The target is an anti-sigma regulatory factor, a Ser/Thr protein kinase from Nocardiopsaceae, possibly just one domain of it.

Target sequence: MPAAPSPSAFSPVRWEPRIYPGSLDQASRVRTDVRRDLAAFPDSVAADVALAASELFANAVEYTASSGENGEAVRALRLSAPDRLRLEVTDGGFTEARPAIPALTGTDWFTAERHRGLLMVSAIALDWGYFPVYEHPSLNLGLVVWAEFGLDPAQVPSGLDRFIHTR

The site spans several strands and loops, mixing charged and hydrophobic side chains. The binder is an antibody Fv, numbered sequentially along each chain.

Starting design: VH: EVQLVESGGGLVQPGRSLRLSCTTSGFDFSLYYMSWFRQAPGKGLEWVGFISTKKRGGTAEYAAFVKGRFTISRDDSRSIAYLQMTSLKPEDTAVYYCSRINPYYYIVAYWGQGTLVTVSS VL: DILMTQTPLSLSVTPGQPASISCKSSQSLVDEDNFPLLYWYLQKPGQSPQLLIYENSNLASGVPERFSGSGSGTDFTLKIRRVEAEDVGVYYCMQNLGGRYTFGQGTKVEIK

The two are predicted to dock like this:
Amino acid sequence: MPAAPSPSAFSPVRWEPRIYPGSLDQASRVRTDVRRDLAAFPDSVAADVALAASELFANAVEYTASSGENGEAVRALRLSAPDRLRLEVTDGGFTEARPAIPALTGTDWFTAERHRGLLMVSAIALDWGYFPVYEHPSLNLGLVVWAEFGLDPAQVPSGLDRFIHTR
Amino acid sequence: EVQLVESGGGLVQPGRSLRLSCTTSGFDFSLYYMSWFRQAPGKGLEWVGFISTKKRGGTAEYAAFVKGRFTISRDDSRSIAYLQMTSLKPEDTAVYYCSRINPYYYIVAYWGQGTLVTVSS
Amino acid sequence: DILMTQTPLSLSVTPGQPASISCKSSQSLVDEDNFPLLYWYLQKPGQSPQLLIYENSNLASGVPERFSGSGSGTDFTLKIRRVEAEDVGVYYCMQNLGGRYTFGQGTKVEIK
């Protein structure tokens, strides 16, 4: 049996998280920021991630505590493996609600619109999921909803200029 | 563009108080922690403390040397952070920098140009 | 607090020659996601600190590729492949594990 492949040349990479006010008018900025952060990636990857980010953001704002007073949502990006790009959107916390894709039935189209973002993400991502995050036991930072996107390793830019707010 | 400008430095006698201000623009101040660092003349960089966002309690943490003498505060309506220094000692003589902290990885990438505090009789 | 120790404290380099700066931490700087929370700053004469390298090995935007960071755990190295006159200043390593920031003592780099 061959040994598991070692990640010998791979260094983990993550972008600085972007923090947004929890309002729907930020959704276009979320898409634009992903496009900027992934400008060196293939257009199709950047477009898929930007769409997923805006959909997860809108879902966080509309259906969780992110839209309340002091609401915020956080978008994180990282290379989780040489062939995997990971998007995470963290909502504002304060709820145990969990994302789900309900079974669609007949006249439920209006209700299903609030879950169409997750349907979109499930169609374009390799995988998705969620988990809660705490800064410490008494402070719930929110629910992370994540999605992973496949990359051809040859398409990953060398010498990534990650977005760090230095200029 | 992100801007941070410190002010309020100057010459002050030991035992006295001084308040520094960090005026910010170019970002949503309410979403970020604000931090103070200092550098004594000819010496290295030293963290002073930070204040969290209102959402996270608006609470401050300080380096051990502060020992209750400094207080960090924030005015989100004006996008200003403050460092209130009391019981000043000659060893507090330094250039004081403010910076913005991204609270999700505690990243410090933006620094003001600093304001000099001299504690001398 | 985590102690950060830099060596050497001063370095005099002929232009075009390499330079290497060591930083050792009193404990591991790897977070729960296995990211090394080690940063390098350059303070040029008369200026504020500027970020060079974040999370050990990643160049900040606009930083020349002659700079690199390596190491793991508690032992880290900043390298300048070919020192240029604009690289003079004081280099600091910094850690932010747990949100409490500590710096090395600084390494002054001069051109001889």

Every structure and binding outcome here is a computer prediction, not a measurement. Each round alters the best design so far and is compared with it.

## Round 1

True or false: light-chain Asp31Ser boosts affinity?

Prediction: False; affinity drops sharply. Asp31, in CDR-L1, forms a salt bridge with target Arg14, which neutral serine cannot do. The variant has no reliable pose, suggesting that the starting design depends on this pairing.

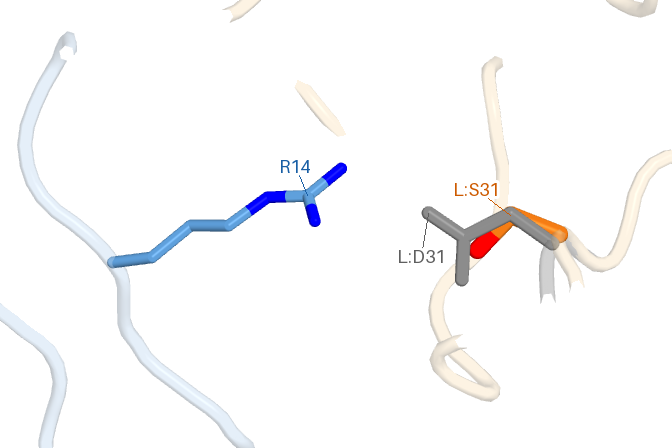
Light-chain Asp31Ser overlaid on the earlier pose near target Arg14, with old side chain gray, new orange and target blue. Throughout, dashed lines are the polar contacts of just the one model drawn; the discussion ignores those that don't recur across predictions.

## Round 2

Does light-chain Ala60Phe give the target a stronger partner?

Prediction: No, a much weaker one. Ala60, in CDR-L2, makes no steady contact, and the variant cannot be placed confidently. The contacts leave this loss unexplained.

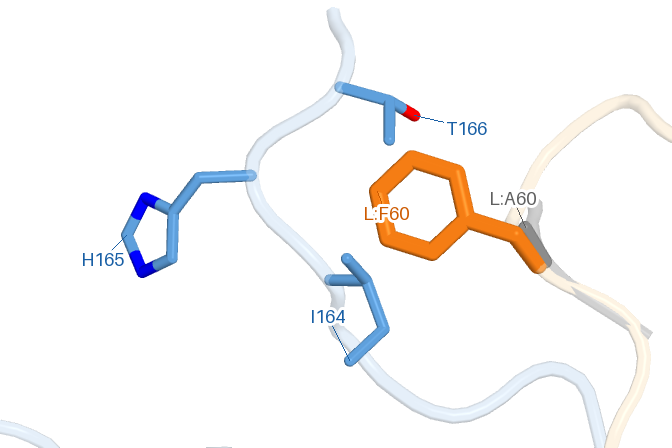
Light-chain Ala60Phe overlaid on the earlier pose near target Ile164, His165 and Thr166.

## Round 3

Does heavy-chain Tyr33Phe + light-chain Asp31Ser + light-chain Asp33Asn damage binding?

Prediction: It does; binding suffers badly. Heavy-chain Tyr33 only grazes target Glu135, while the aspartates pair with target Arg14 and Arg78. Both charges go, and no dependable pose emerges. Asp31Ser is costly alone, so we cannot judge its companions.

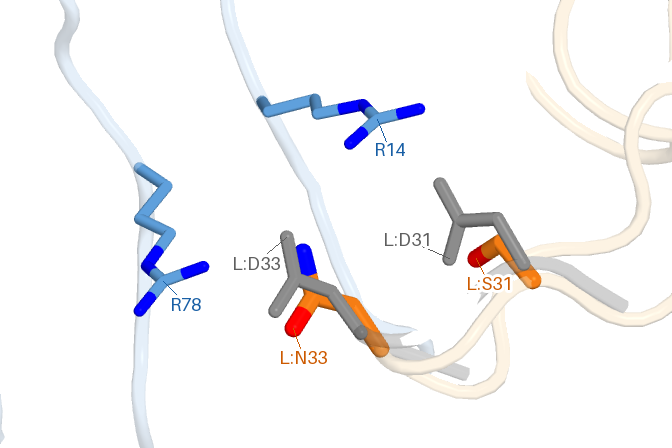
Light-chain Asp31Ser and Asp33Asn overlaid on the earlier pose near target Arg14 and Arg78.

## Round 4

Is binding diminished by light-chain Glu32Tyr?

Prediction: Yes, greatly. Glu32 has no lasting target contact and the variant's pose is uncertain, so the contacts offer no explanation. We still hold the starting design.

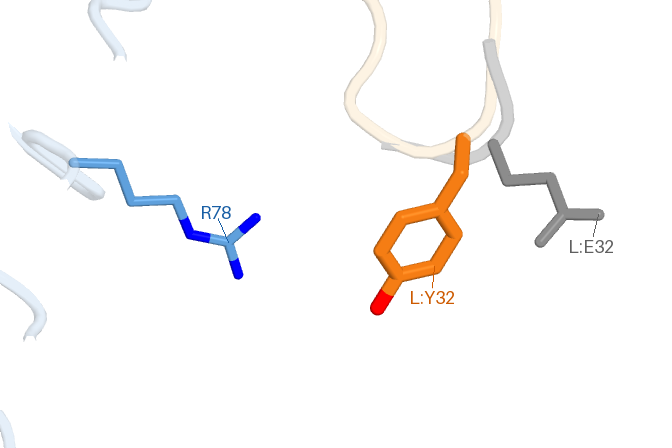
Light-chain Glu32Tyr overlaid on the earlier pose near target Arg78.

## Round 5

True or false: heavy-chain Ala109Pro raises affinity?

Prediction: True, affinity goes up. In CDR-H3, alanine merely brushes target Ile164, whereas proline packs against Phe163. Heavy-chain Tyr105 also gains contact with target Glu16. Proline may stiffen the loop while offering the aromatic ring a nonpolar surface. We keep it.

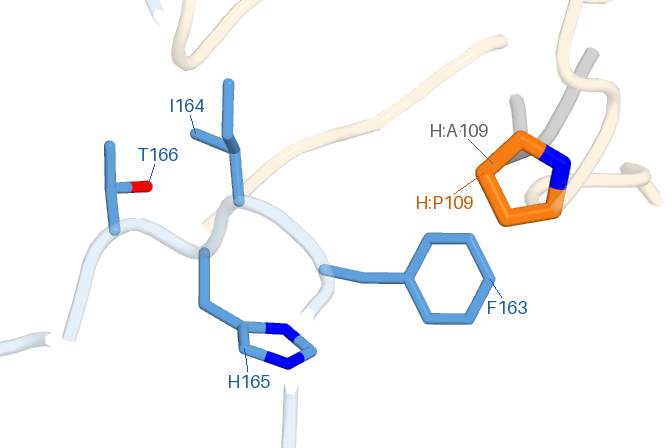
Heavy-chain Ala109Pro beside target Phe163, Ile164, His165 and Thr166.

## Round 6

Does heavy-chain Ser52Arg + heavy-chain Tyr105Asp + light-chain Ala60Phe make a stronger partner?

Prediction: Yes, a stronger one. Where serine had no steady contact, Arg52 in CDR-H2 forms a salt bridge with target Glu135 and lies against Leu139. Asp105 retains tyrosine's contact with target Pro17 but gives up Arg14 and Glu16. Phe60 reaches target Phe163 and His165.

The pose shifts: heavy-chain Tyr33 now hydrogen-bonds to target Glu135, while the light-chain Asp31 salt bridge and heavy-chain Pro109 packing disappear. Phe60 hurt on its own earlier, so context apparently matters. We carry all three forward without crediting any one.

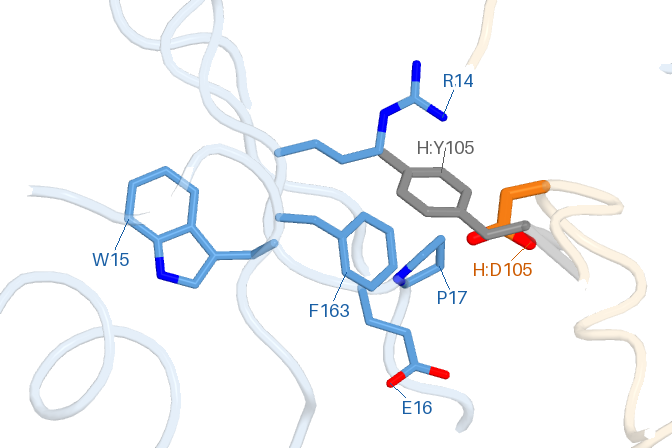
Heavy-chain Tyr105Asp beside target Arg14, Glu16 and Pro17.

## Round 7

Does heavy-chain Tyr32Ser + heavy-chain Tyr33Val + light-chain Tyr54Phe harm binding?

Prediction: It does, severely. The smaller CDR-H1 residues lose Tyr32's packing on target Ile19 and Tyr33's hydrogen bond to Glu135. In the light-chain framework, Phe54 still touches target Arg14 and Phe163 but lacks the hydroxyl that bonded to Arg162's backbone. The pose moves, and heavy-chain Tyr106 also releases Glu135. Any of these losses could contribute.

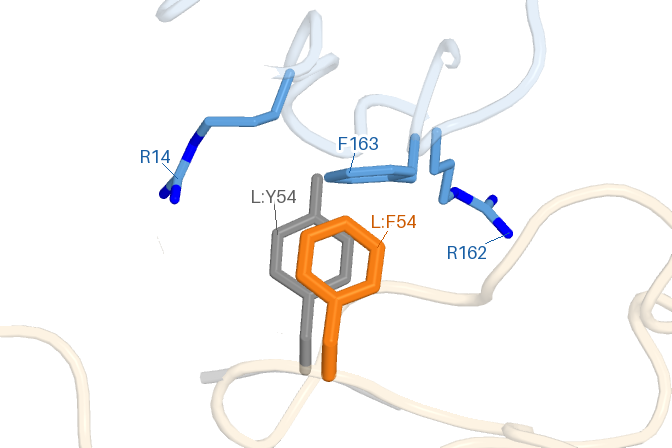
Light-chain Tyr54Phe beside target Arg14, Arg162 and Phe163.

## Round 8

Is binding weakened by light-chain Phe60Asp?

Prediction: Yes, greatly. Aspartate still touches target Phe163 and trades packing on His165 for a hydrogen bond, while heavy-chain Tyr110 loses its own bond to His165. In this pose, a small charged group probably suits the two target rings less well than phenylalanine does.

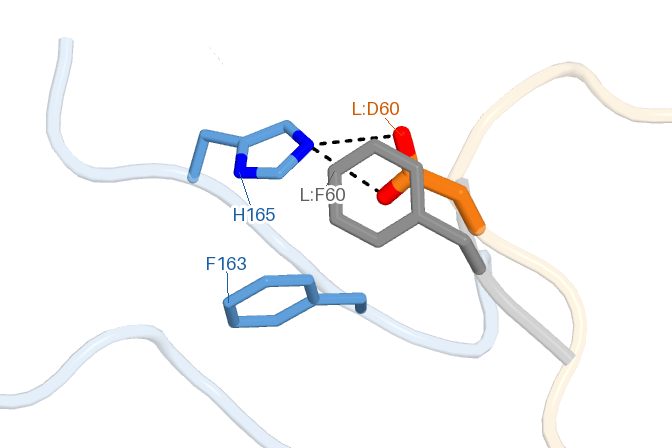
Light-chain Phe60Asp beside target Phe163 and His165.

## Round 9

True or false: heavy-chain Asn102Lys + heavy-chain Tyr104Trp + light-chain Leu59Ile boosts affinity?

Prediction: False; affinity falls steeply. In CDR-H3, Asn102 hydrogen-bonds to target Pro17's backbone, and Tyr104 nestles among Pro17, Ile19 and Val74 while bonding to Glu72. Leu59 rests on target Arg162. The variant has no trustworthy pose. Bulkier residues may disrupt the CDR-H3 fit, but no change is isolated.

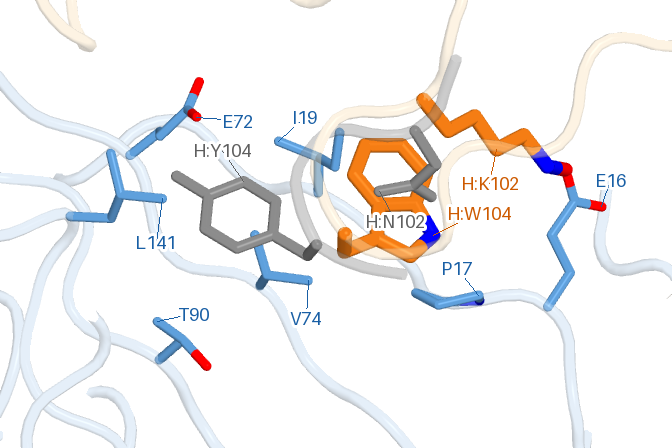
Heavy-chain Asn102Lys and Tyr104Trp near target Pro17, Ile19, Glu72 and Val74.

## Round 10

Does heavy-chain Arg52Gly give the target a stronger partner?

Prediction: No, a weaker one. Glycine loses the salt bridge to target Glu135 and the packing on Leu139. Heavy-chain Tyr33, Lys55 and Arg56 also lose hydrogen bonds, although Arg56 gains a salt bridge to target Glu72. This single change suggests that arginine supplies a useful charge and steadies its neighbours.

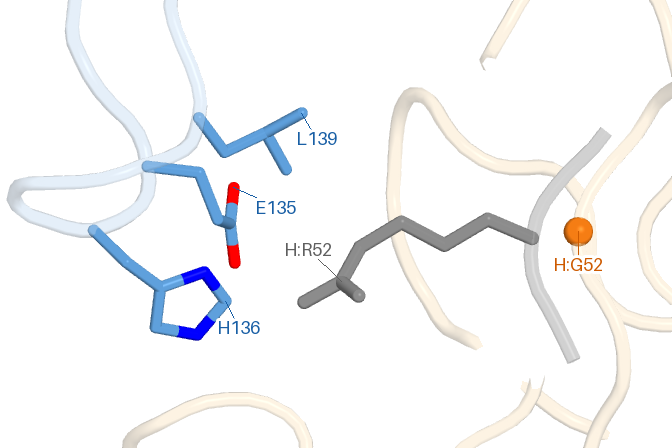
Heavy-chain Arg52Gly beside target Glu135, His136 and Leu139.

## Round 11

Does heavy-chain Gly26Glu + light-chain Glu32Tyr + light-chain Asp33Gln damage binding?

Prediction: It doesn't; binding improves. None of the old residues holds a steady contact at this stage. Glu26 makes none either, but Tyr32 packs on target Val133 and Gln33 on Phe131, hydrophobic residues that plausibly prefer uncharged partners. Heavy-chain Asp105 gains a salt bridge to target Arg14, while light-chain Phe60 leaves His165.

Tyr32 was harmful alone in the starting design; the shifted pose or its new neighbour may explain the difference. All three are kept, and they share the credit.

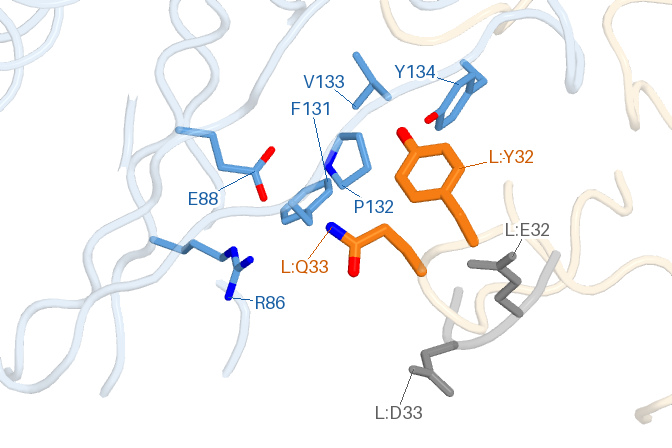
Light-chain Glu32Tyr and Asp33Gln near target Phe131 and Val133, with the old binder overlaid on the new pose.

## Round 12

Is binding diminished by heavy-chain Arg100Gln + light-chain Phe60Val + light-chain Ser61Phe?

Prediction: Yes, drastically. Arg100 pairs with target Glu16, Phe60 packs on Phe163, and Ser61 hydrogen-bonds to the backbone of Arg162 and Phe163. The changes remove a charge, a ring and a hydroxyl, and no credible pose remains. We cannot apportion the blame.

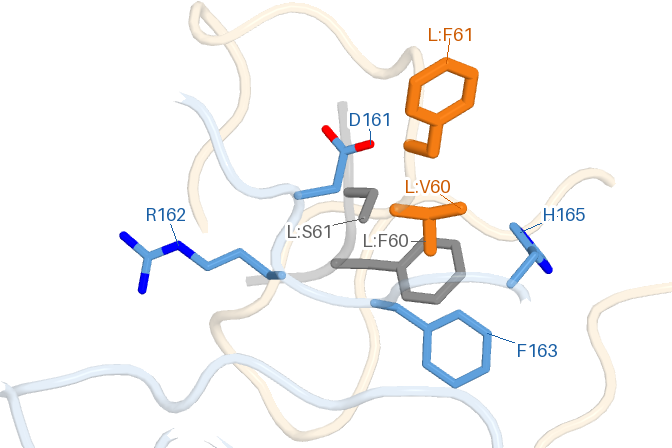
Light-chain Phe60Val and Ser61Phe near target Arg162 and Phe163.

## Round 13

True or false: heavy-chain Asp28Glu + heavy-chain Val108Leu + light-chain Leu29Ile raises affinity?

Prediction: False; affinity stays about level. These conservative swaps make no steady target contact before or after, which probably explains their small effect. We leave them out.

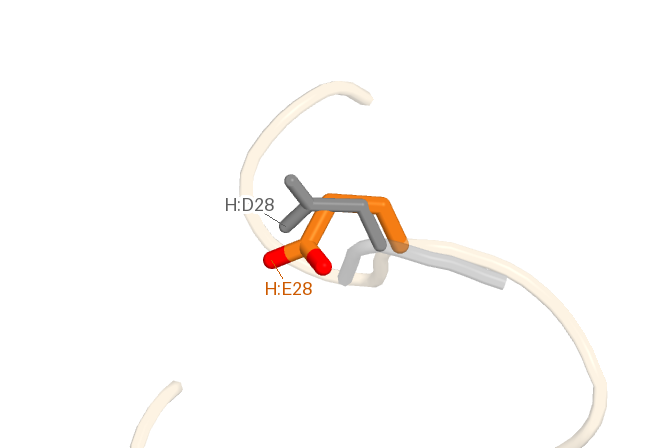
Heavy-chain Asp28Glu, with no target residue close enough to draw.

## Round 14

Does heavy-chain Asp28Glu alone make a stronger partner?

Prediction: No, a roughly equivalent one. The CDR-H1 side chain lengthens and keeps its charge but still does not engage the target, so Asp28 stays.

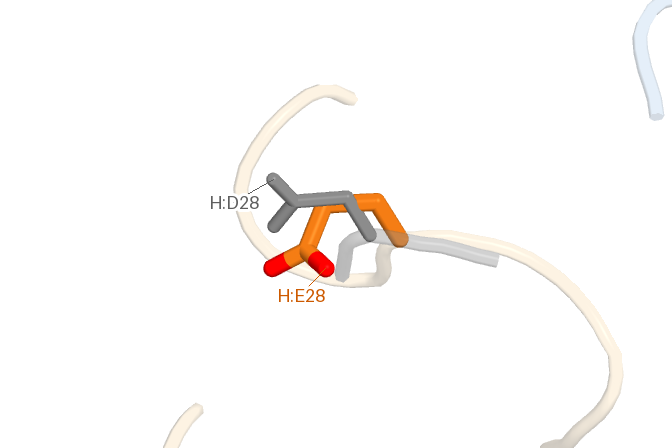
Heavy-chain Asp28Glu, with no target residue in drawing range.

## Round 15

Does heavy-chain Asp28Glu + light-chain Leu29Ile + light-chain Asn56Ala damage binding?

Prediction: It doesn't; binding is essentially stable. None of these positions contacts the target steadily in either form. Light-chain Gln33 gains a hydrogen bond to target Arg86 and light-chain Glu55 a salt bridge to Arg78, without evident benefit. These changes are not kept.

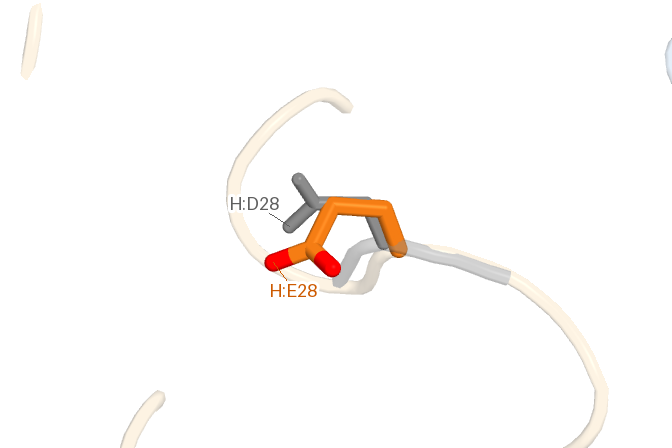
Heavy-chain Asp28Glu, with no target residue near enough to show.

## What the target wants

The best design overall comes from round 11, with a confident modelled interface and far better predicted binding than the start. It carries heavy-chain Gly26Glu + Ser52Arg + Tyr105Asp + Ala109Pro and light-chain Glu32Tyr + Asp33Gln + Ala60Phe.

Final design: VH: EVQLVESGGGLVQPGRSLRLSCTTSEFDFSLYYMSWFRQAPGKGLEWVGFIRTKKRGGTAEYAAFVKGRFTISRDDSRSIAYLQMTSLKPEDTAVYYCSRINPYDYIVPYWGQGTLVTVSS VL: DILMTQTPLSLSVTPGQPASISCKSSQSLVDYQNFPLLYWYLQKPGQSPQLLIYENSNLFSGVPERFSGSGSGTDFTLKIRRVEAEDVGVYYCMQNLGGRYTFGQGTKVEIK

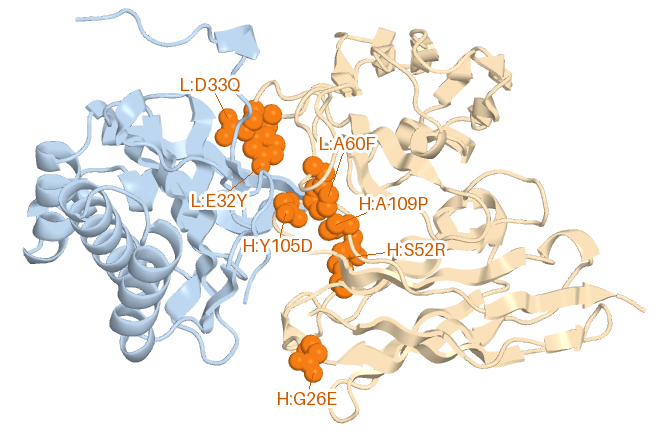
The final complex, with target pale blue, binder pale orange and changed side chains as orange spheres.

The predictions favor complementary charges at three places. Target Glu135 takes heavy-chain Arg52, supported by the hydroxyls of Tyr33 and Tyr106. Target Glu16 takes heavy-chain Arg100, and target Arg14 takes heavy-chain Asp105 and light-chain Glu55.

They also favor rings and uncharged side chains on hydrophobic surfaces: heavy-chain Pro103 and Tyr104 on target Ile19, light-chain Tyr32 and Gln33 on target Val133 and Phe131, and light-chain Phe60 on target Phe163. Small polar residues, heavy-chain Asn102 and light-chain Ser61, bond to the target's backbone. Proline is favored at heavy-chain 109, though its direct contact does not persist.

In this pose, the predictions argue against stripping heavy-chain Arg52 or placing aspartate at light-chain 60. More tentatively, because these changes come in groups, they discourage removing the contacting tyrosine hydroxyls or enlarging heavy-chain 102 and 104. Conservative swaps away from the interface offer little, and a change that hurts in one setting may belong to a better design in another.